# A minibinder against the helix and strand face of an SCP2 domain

The surface covered by this binder lay on an SCP2 domain-containing protein from the Asgard group of archaea. Two helical stretches and the strand between them presented nonpolar side chains, threonine hydroxyls and exposed backbone, bordered by lysines and arginines.

Target sequence: MTHDLLELMRERLAIGLEREATIDAIEGWERTAQLTLKEGPVYHFIVKDNTITLHEGPLDDADMRIQSDEETIRKLFLEEMSATAALFKRKLKVKGSTSDLMKLRHIF

Starting binder sequence: QDFLNIKELSEEEIERTIKKHDDAAFYFLVALENGEPGESLRQYADIFGKFVEVFVEIMESGLSDEEKFKAALNVLARN

The predicted pose of the binder on its target:
């Protein structure tokens, strides 16, 4: 386990991509999401070619936008908090079409 | 309207309800956040099951967003 959030997210994405439910959800799906942390860092996810890759920096025309803090994102990727609970507690804010956001939960 | 009898749920009850009904709670929260018309929830009837029409009513109510979240959780908590 690593304390670096970027490395943690990449490691956990790789684990998640071994799950049948995740692969089924993203099959043929091409979308992008920007993640902005209150602490300042900005990242973006690219869903393409039946995989999810994570990159540093903003993506101006991302299909979805995620706003949160490092603690919450860490808990989501470590499966210590559900995306639903984070949304309810207003620790996670998401923007995008409803259909896109329904699939977004598979990133966590 | 039955959902107007919104009861306060403890943190434990909320977490248990979300864990048991995660898909329905997530879809409702996202639709509410996006300002979807209540009728749009019917396209997700497979997720909402028997709750779909009451969630449509909650979404179309004059309640605040916070009250709508609480009403939806109260409905789920009873099942």
């Amino acid at each position: 386990m690593t304390h670096d959030l970027l490395e943690l997210m990449r490691e956990r994405l790789a684990i998640g991509l071994e799950r049948e439910a995740t692969i089924d959800a993203i099959e043929g799906w091409e979308r992008t999401a920007q993640l902005t942390l209150k602490e300042g860092p900005v990242y973006h996810f690219i869903v393409k070619d039946n995989t999810i890759t994570l990159h540093e920096g903003p993506l101006d025309d991302a299909d979805m936008r995620i706003q949160s803090d490092e603690e919450t994102i860490r808990k989501l990727f470590l499966e210590e908090m559900s995306a639903t609970a984070a949304l309810f507690k207003r620790k996670l804010k998401v923007k995008g079409s409803t259909s896109d956001l329904m699939k977004l939960r598979h990133i966590f | 309207q039955d959902f107007l009898n919104i009861k306060e749920l403890s943190e434990e009850e909320i977490e248990r309800t979300i864990k048991k009904h995660d898909d329905a709670a997530f879809y409702f929260l996202v639709a509410l956040e996006n300002g979807e018309p209540g009728e749009s929830l019917r396209q997700y009837a497979d997720i909402f099951g028997k709750f779909v029409e009451v969630f449509v009513e909650i979404m179309e109510s004059g309640l605040s967003d916070e009250e709508k979240f609480k009403a939806a959780l109260n409905v789920l908590a009873r099942n």

Every judgment of binding below came from a computed assessment of the interface, and the structures too were predicted rather than measured. At each step a script made several replacements in the incumbent, the best design so far, and the variant was ranked against it. The binder had 79 residues, so all higher residue numbers belong to the target.

## The center of binder helix 2 and its neighbors

Step 1 was I18S+F26S+N34S. Binder Ile18 had rested on target Thr84, Phe26 had contacted Thr84, Leu87, Leu101, Met102 and Arg105, and Asn34 had hydrogen-bonded to Thr98 and the Gly96 backbone. The predicted verdict was strongly destabilizing for binding. Ser18 still met Thr84 and Ser34 kept the Gly96 bond, but Ser26 reached only Met102 and Arg105. Losing the ring's broad nonpolar contact was a likely cost, though it was not tested alone.

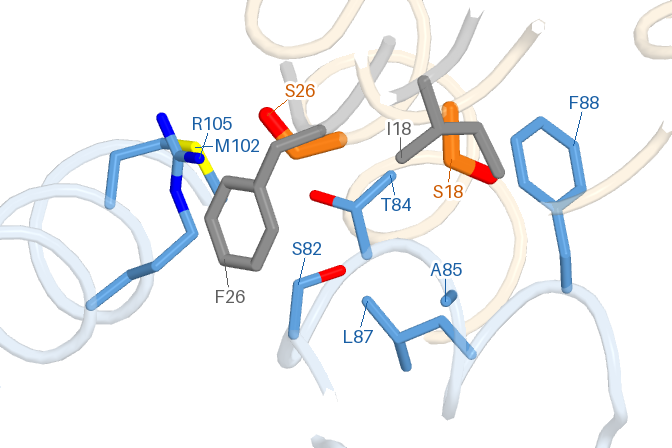
F26S and I18S near target Thr84, Leu87 and Met102, with old side chains gray, new ones orange and target residues blue. The close-ups each come from a single predicted structure, whose polar contacts are dashed; some don't hold up in repeat predictions, and the text doesn't count them.

Step 2, D22Y+Y27F, altered two helix 2 residues. Asp22 had formed a hydrogen bond to target Thr84 and a salt bridge to Arg105, while Tyr27 had lain against Met102. In this variant, the modelled interaction with the target was weakened. Phe27 touched Met102 and Arg105, and Tyr22 leaned on the aspartate's former partners without either polar link. Bulk apparently made a poor substitute for a carboxylate beside arginine.

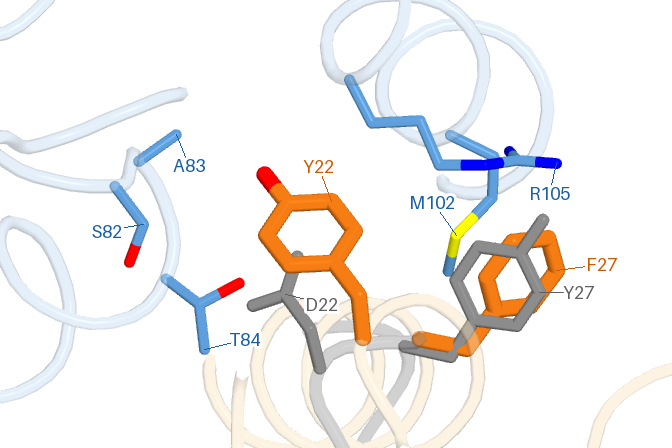
D22Y and Y27F beside target Thr84, Met102 and Arg105.

Step 3, F26K+Y27E, put charges in place of Phe26, which had spanned both target helices, and Tyr27, the neighbor of Met102. With these in place, the binder was predicted to fall far short of the incumbent. It could not be placed reliably on the target, so no new contacts could be read. Burying charged groups against leucine and methionine would plausibly be expensive.

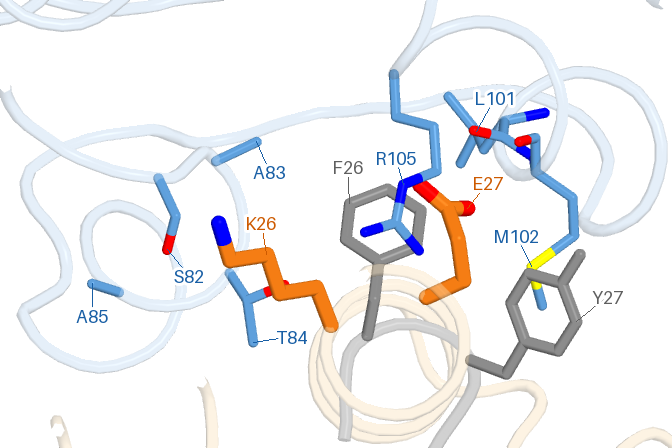
F26K and Y27E laid onto the earlier design's pose, near target Thr84, Leu101 and Met102.

Step 4 was I18V+Y44H. Ile18 in helix 1 had touched target Thr84, and Tyr44 in helix 3 had only grazed Thr98, Ser99 and Met102. The change was computed to be about neutral for binding and was not kept. Val18 still met Thr84, while His44 made no lasting contact. A smaller branched side chain seemed sufficient at position 18.

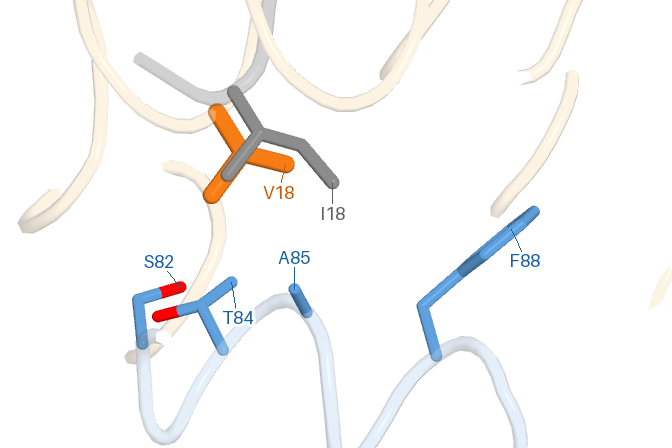
I18V beside target Thr84, Ala85 and Phe88.

Step 5, I18M+D22S+F26V, replaced three binder residues that had all contacted target Thr84, the latter two also reaching Arg105. The predicted interaction was greatly weakened, and the model gave no dependable arrangement of the complex. Removing the carboxylate and the aromatic ring together may have left too little to locate helix 2.

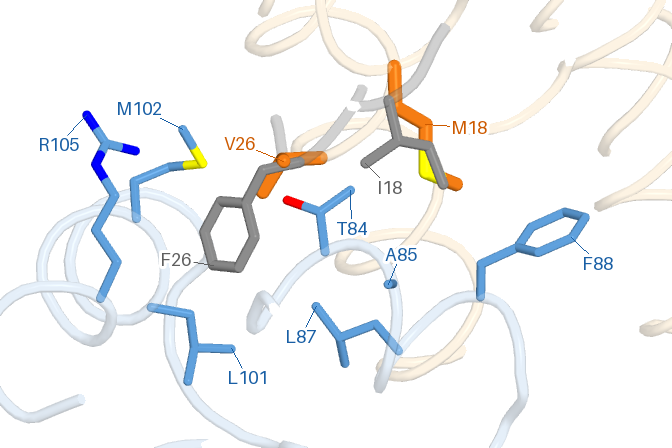
F26V and I18M near target Thr84, Leu87 and Phe88.

Step 6, F26V+N34L, removed the same central ring along with the amide that had bonded to target Gly96 and Thr98. With this pair in place, the binder was predicted to underperform the incumbent. Val26 reached only Thr84 and Met102, and Leu34 lay against Val94, Lys95, Thr98 and Leu101 without hydrogen bonds. The added packing probably could not repay those losses.

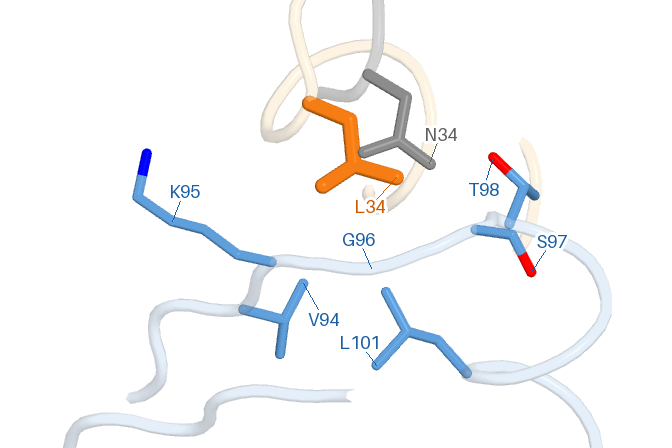
N34L among target Val94, Lys95, Thr98 and Leu101.

## The target strand and the Thr84 flank

Step 7, still from the starting design, was A25L+E33Q+F69I. In helix 2, Ala25 had scarcely reached target Thr84 and Glu33 had brushed Val94; Phe69 in helix 5 had rested on Phe88. The predicted verdict was stabilizing for binding, and the variant became the incumbent. Leu25 packed against Thr84, Gln33 hydrogen-bonded to the Val94 backbone, and Ile69 retained Phe88. Binder Asp22 also gained bonds to Ser82 and Thr84. Filling a gap and offering the strand an amide, which can donate hydrogen bonds, may both have helped.

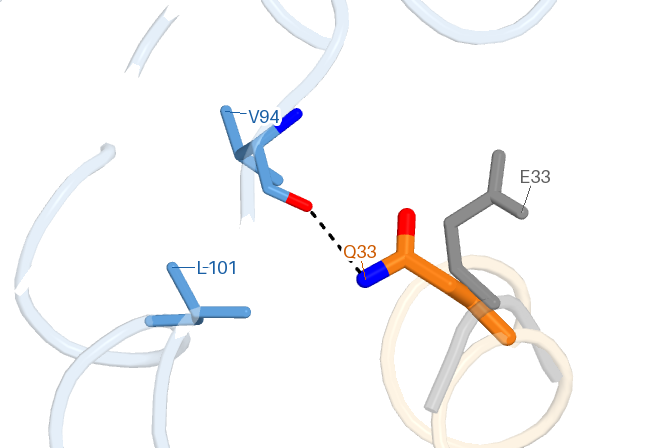
E33Q beside target Val94 and Leu101.

Step 8, Q33I+N34H+E36Y, changed three hydrogen-bonding residues: Gln33 had engaged target Val94, Asn34 had engaged Gly96 and Thr98, and Glu36, in the following loop, had shared Thr98. In this variant, the computed interaction was much weakened. His34 bonded to the Val94 backbone and Tyr36 to Gly96 and Thr98, but Ile33 only skimmed Leu87, and Asp22 lost its added bonds. The placement of polar contacts seemed to matter as well as their presence.

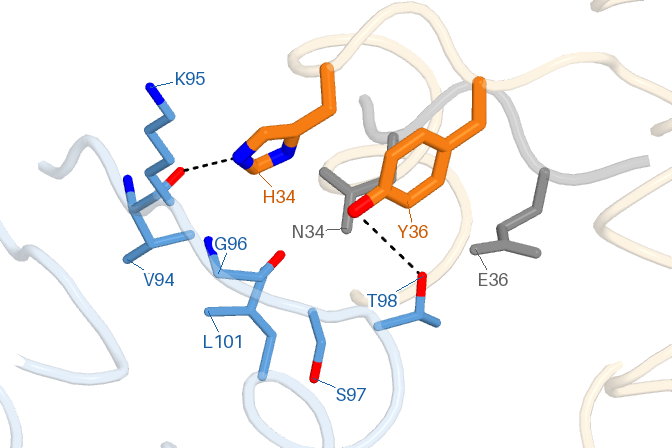
N34H and E36Y along target Val94, Gly96 and Thr98.

Step 9 was I18V+L25G+E36D. Binder Ile18 had touched Thr84, Ala85 and Phe88, Leu25 had covered Thr84, and Glu36 had bonded to Thr98. So altered, the binder was predicted to trail the incumbent by a wide margin. Val18 and Asp36 kept those partners, but Gly25 hardly reached the target and Ile14 lost Phe88. Glycine was the likeliest cause, since it removes packing and tends to loosen a helix.

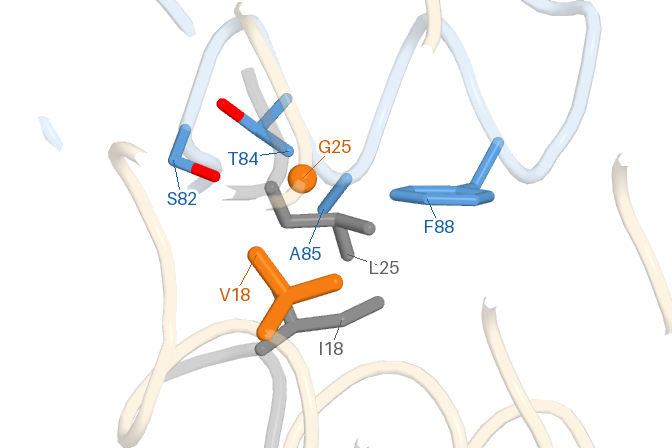
I18V and L25G near target Thr84, Ala85 and Phe88.

Step 10, Q33W+N34H+E36N, again replaced the binder's hydrogen-bond partners for Val94, Gly96 and Thr98. The change was computed to destabilize binding. Trp33 lay against Arg90, His34 took over the bond to Val94, and Asn36 made only marginal contact with Thr98. Binder Val30 lost Thr98 and Leu101, suggesting that the larger rings had unsettled this end of helix 2.

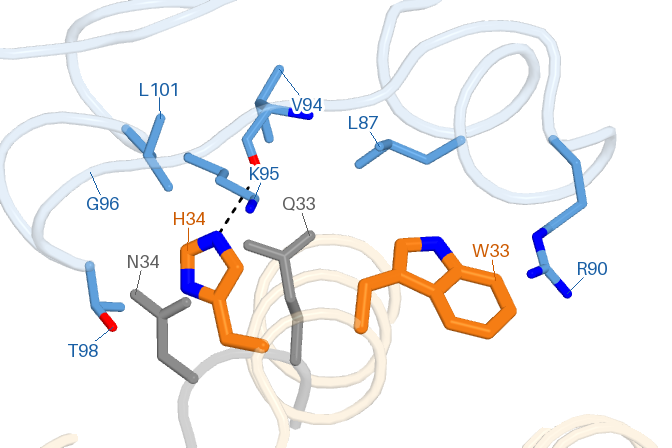
N34H and Q33W near target Arg90, Val94 and Lys95.

## The margins at target Arg105, Thr98 and Arg90

Step 11 was D23E+E36I. Binder Asp23 had formed a salt bridge with Arg105, and Glu36 a hydrogen bond with Thr98. In this variant, the predicted interaction was strengthened, and both replacements were carried forward. Glu23 only grazed Arg105, Ile36 packed against Thr98, Phe26 reached Leu104, and Tyr27 bonded to the backbone of Met102 and Arg105. Threonine's methyl group can suit a nonpolar partner, although the gain might equally have come from the neighbors' adjustments.

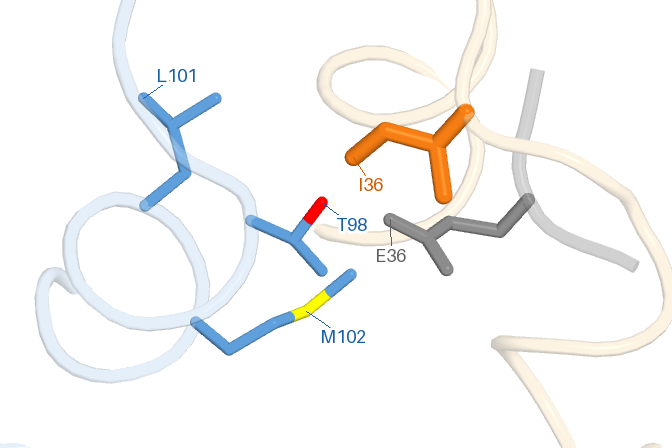
E36I beside target Thr98, Leu101 and Met102.

Step 12, E23D+L25P, changed Glu23, at the fringe of target Arg105, and Leu25, which had sat on Thr84. With these in place, the binder was expected to underperform the incumbent. Asp23 recovered its salt bridge and Pro25 still touched Thr84, but the Asp22 backbone lost its bond to Thr84 and Ile18 left Phe88. Proline, lacking a backbone NH, probably distorted helix 2.

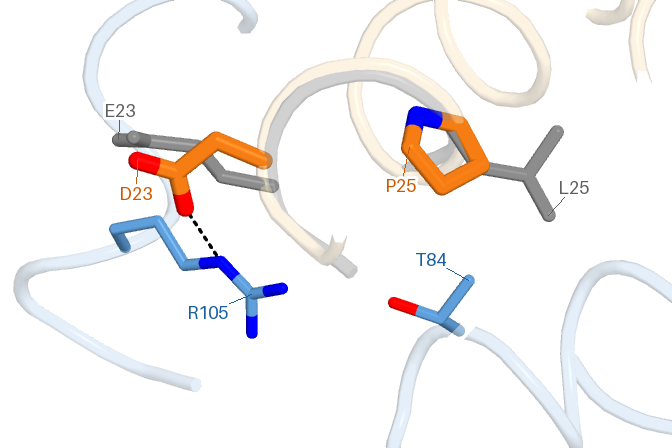
E23D and L25P with target Thr84 and Arg105.

Step 13 was I47V+E66D. Ile47 in helix 3 had lightly touched target Met102, and Glu66 in helix 5 had lain along Arg90 in a salt bridge. The predicted verdict was roughly neutral for binding, so the incumbent stayed. Val47 had no persistent contact, while Asp66 kept the salt bridge. Charge appeared to matter more than length at position 66.

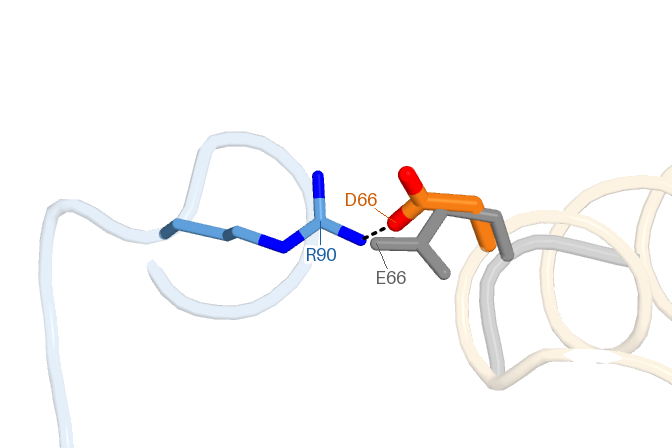
E66D opposite target Arg90.

## Around target Met102, Phe88 and the Gly96 loop

Step 14 was L4G+A31L+N34Q. Binder Leu4, in a loop, had made no regular contact, Ala31 had brushed Met102, and Asn34 by then had bonds to the backbone of both Val94 and Gly96. The variant's modelled interaction was weakened. Gly4 remained unengaged, Leu31 met Met102, and Gln34 bonded to Gly96 and Thr98 but not Val94. Tyr27 also lost its bonds to the target backbone. The longer amide may have fitted the strand less well, or Leu31 may have crowded its neighbors.

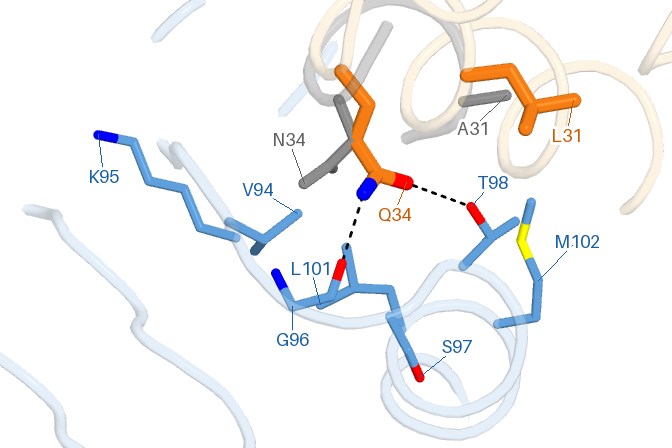
N34Q and A31L near target Val94, Gly96 and Met102.

Step 15 was Y27V+I69A. Binder Tyr27 had both packed against and bonded to Met102 and Arg105, and Ile69 had touched Phe88. With this pair in place, the binder was predicted to outperform the incumbent and succeeded it. Val27 kept Met102 and Ala69 kept Phe88. Phe26 exchanged Ala83 and Leu104 for Leu101, and Glu23 reached Met102. Smaller side chains may have allowed better seating, but the contacts did not clearly explain the gain.

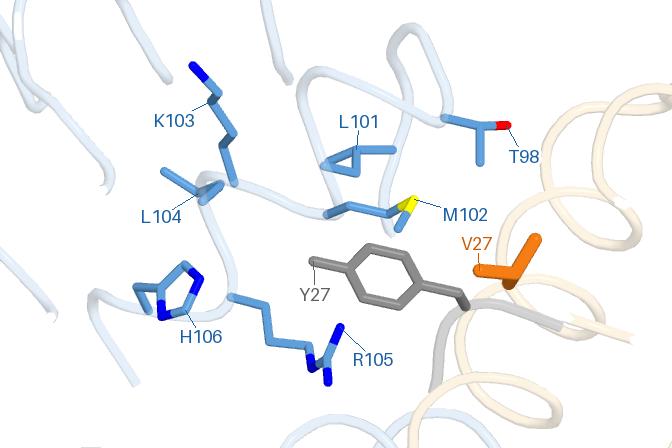
Y27V beside target Leu101, Met102 and Arg105.

Step 16 was V27L+D46G+E66D. Binder Val27 had rested on Met102, Asp46 in helix 3 had lacked a consistent target partner, and Glu66 had paired with Arg90. The change was computed to be about neutral for binding and was not adopted. Leu27 touched Thr98 as well as Met102, Gly46 stayed unengaged, and Asp66 held the salt bridge. Either aliphatic residue seemed acceptable at position 27.

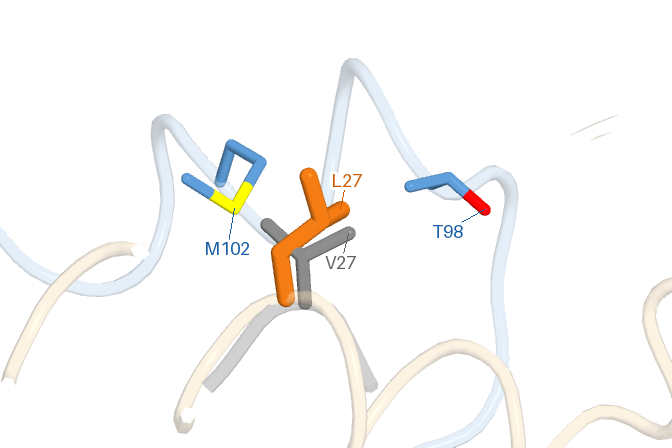
V27L against target Thr98 and Met102.

Step 17 was D22T+F26V+N34F. Binder Asp22 had linked Thr84 and Arg105, Phe26 had spanned the target helices, and Asn34 had bonded to Val94 and Gly96. In this variant, the predicted interaction was sharply weakened. Thr22 scarcely met Thr84, Val26 touched that residue alone, and Phe34 spread over Lys95 through Thr98 and Leu101 without hydrogen bonds. A ring near the helix end apparently could not make up for losses at all three sites.

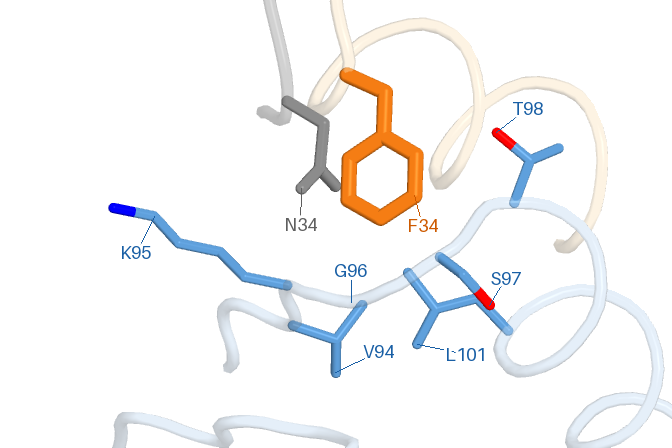
N34F over target Lys95, Gly96, Ser97 and Thr98.

## The interface as a whole

The best design was the step 15 variant, which differed from the start by D23E+A25L+Y27V+E33Q+E36I+F69A. It ranked far above the start in predicted binding, and its interface was modelled with confidence.

Final binder sequence: QDFLNIKELSEEEIERTIKKHDEALFVFLVALQNGIPGESLRQYADIFGKFVEVFVEIMESGLSDEEKAKAALNVLARN

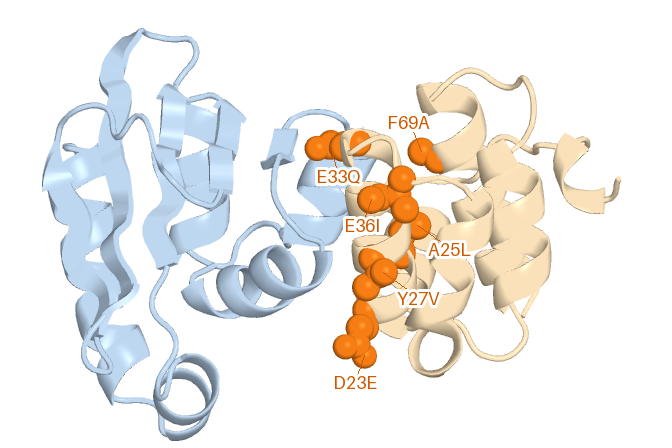
The final complex, with the target pale blue, the binder pale orange and side chains that differ from the start as orange spheres.

Because replacements always came in groups, the preferences at single positions remained inferences. The predictions favored an interface carried by binder helix 2: an aromatic Phe26 between the target helices, an acidic Asp22 joining Thr84 and Arg105, and the amides Gln33 and Asn34 bonding to the target backbone at Leu92, Val94 and Gly96.

Around these, they favored aliphatic side chains, with Leu25 on target Thr84, valine or leucine at position 27 on Met102, and isoleucine at position 36, although its Thr98 contact was not evident in the final model. Binder Val30 met Thr98 and Leu101, and Ile14, Leu29 and Leu73 surrounded target Phe88, where alanine sufficed at position 69. Either acid at position 66 served Arg90. The predictions disfavored variants with small or charged residues at position 26, no carboxylate at 22, glycine or proline at 25, bulky nonpolar groups at 33, or any of the substitutes tried for Asn34.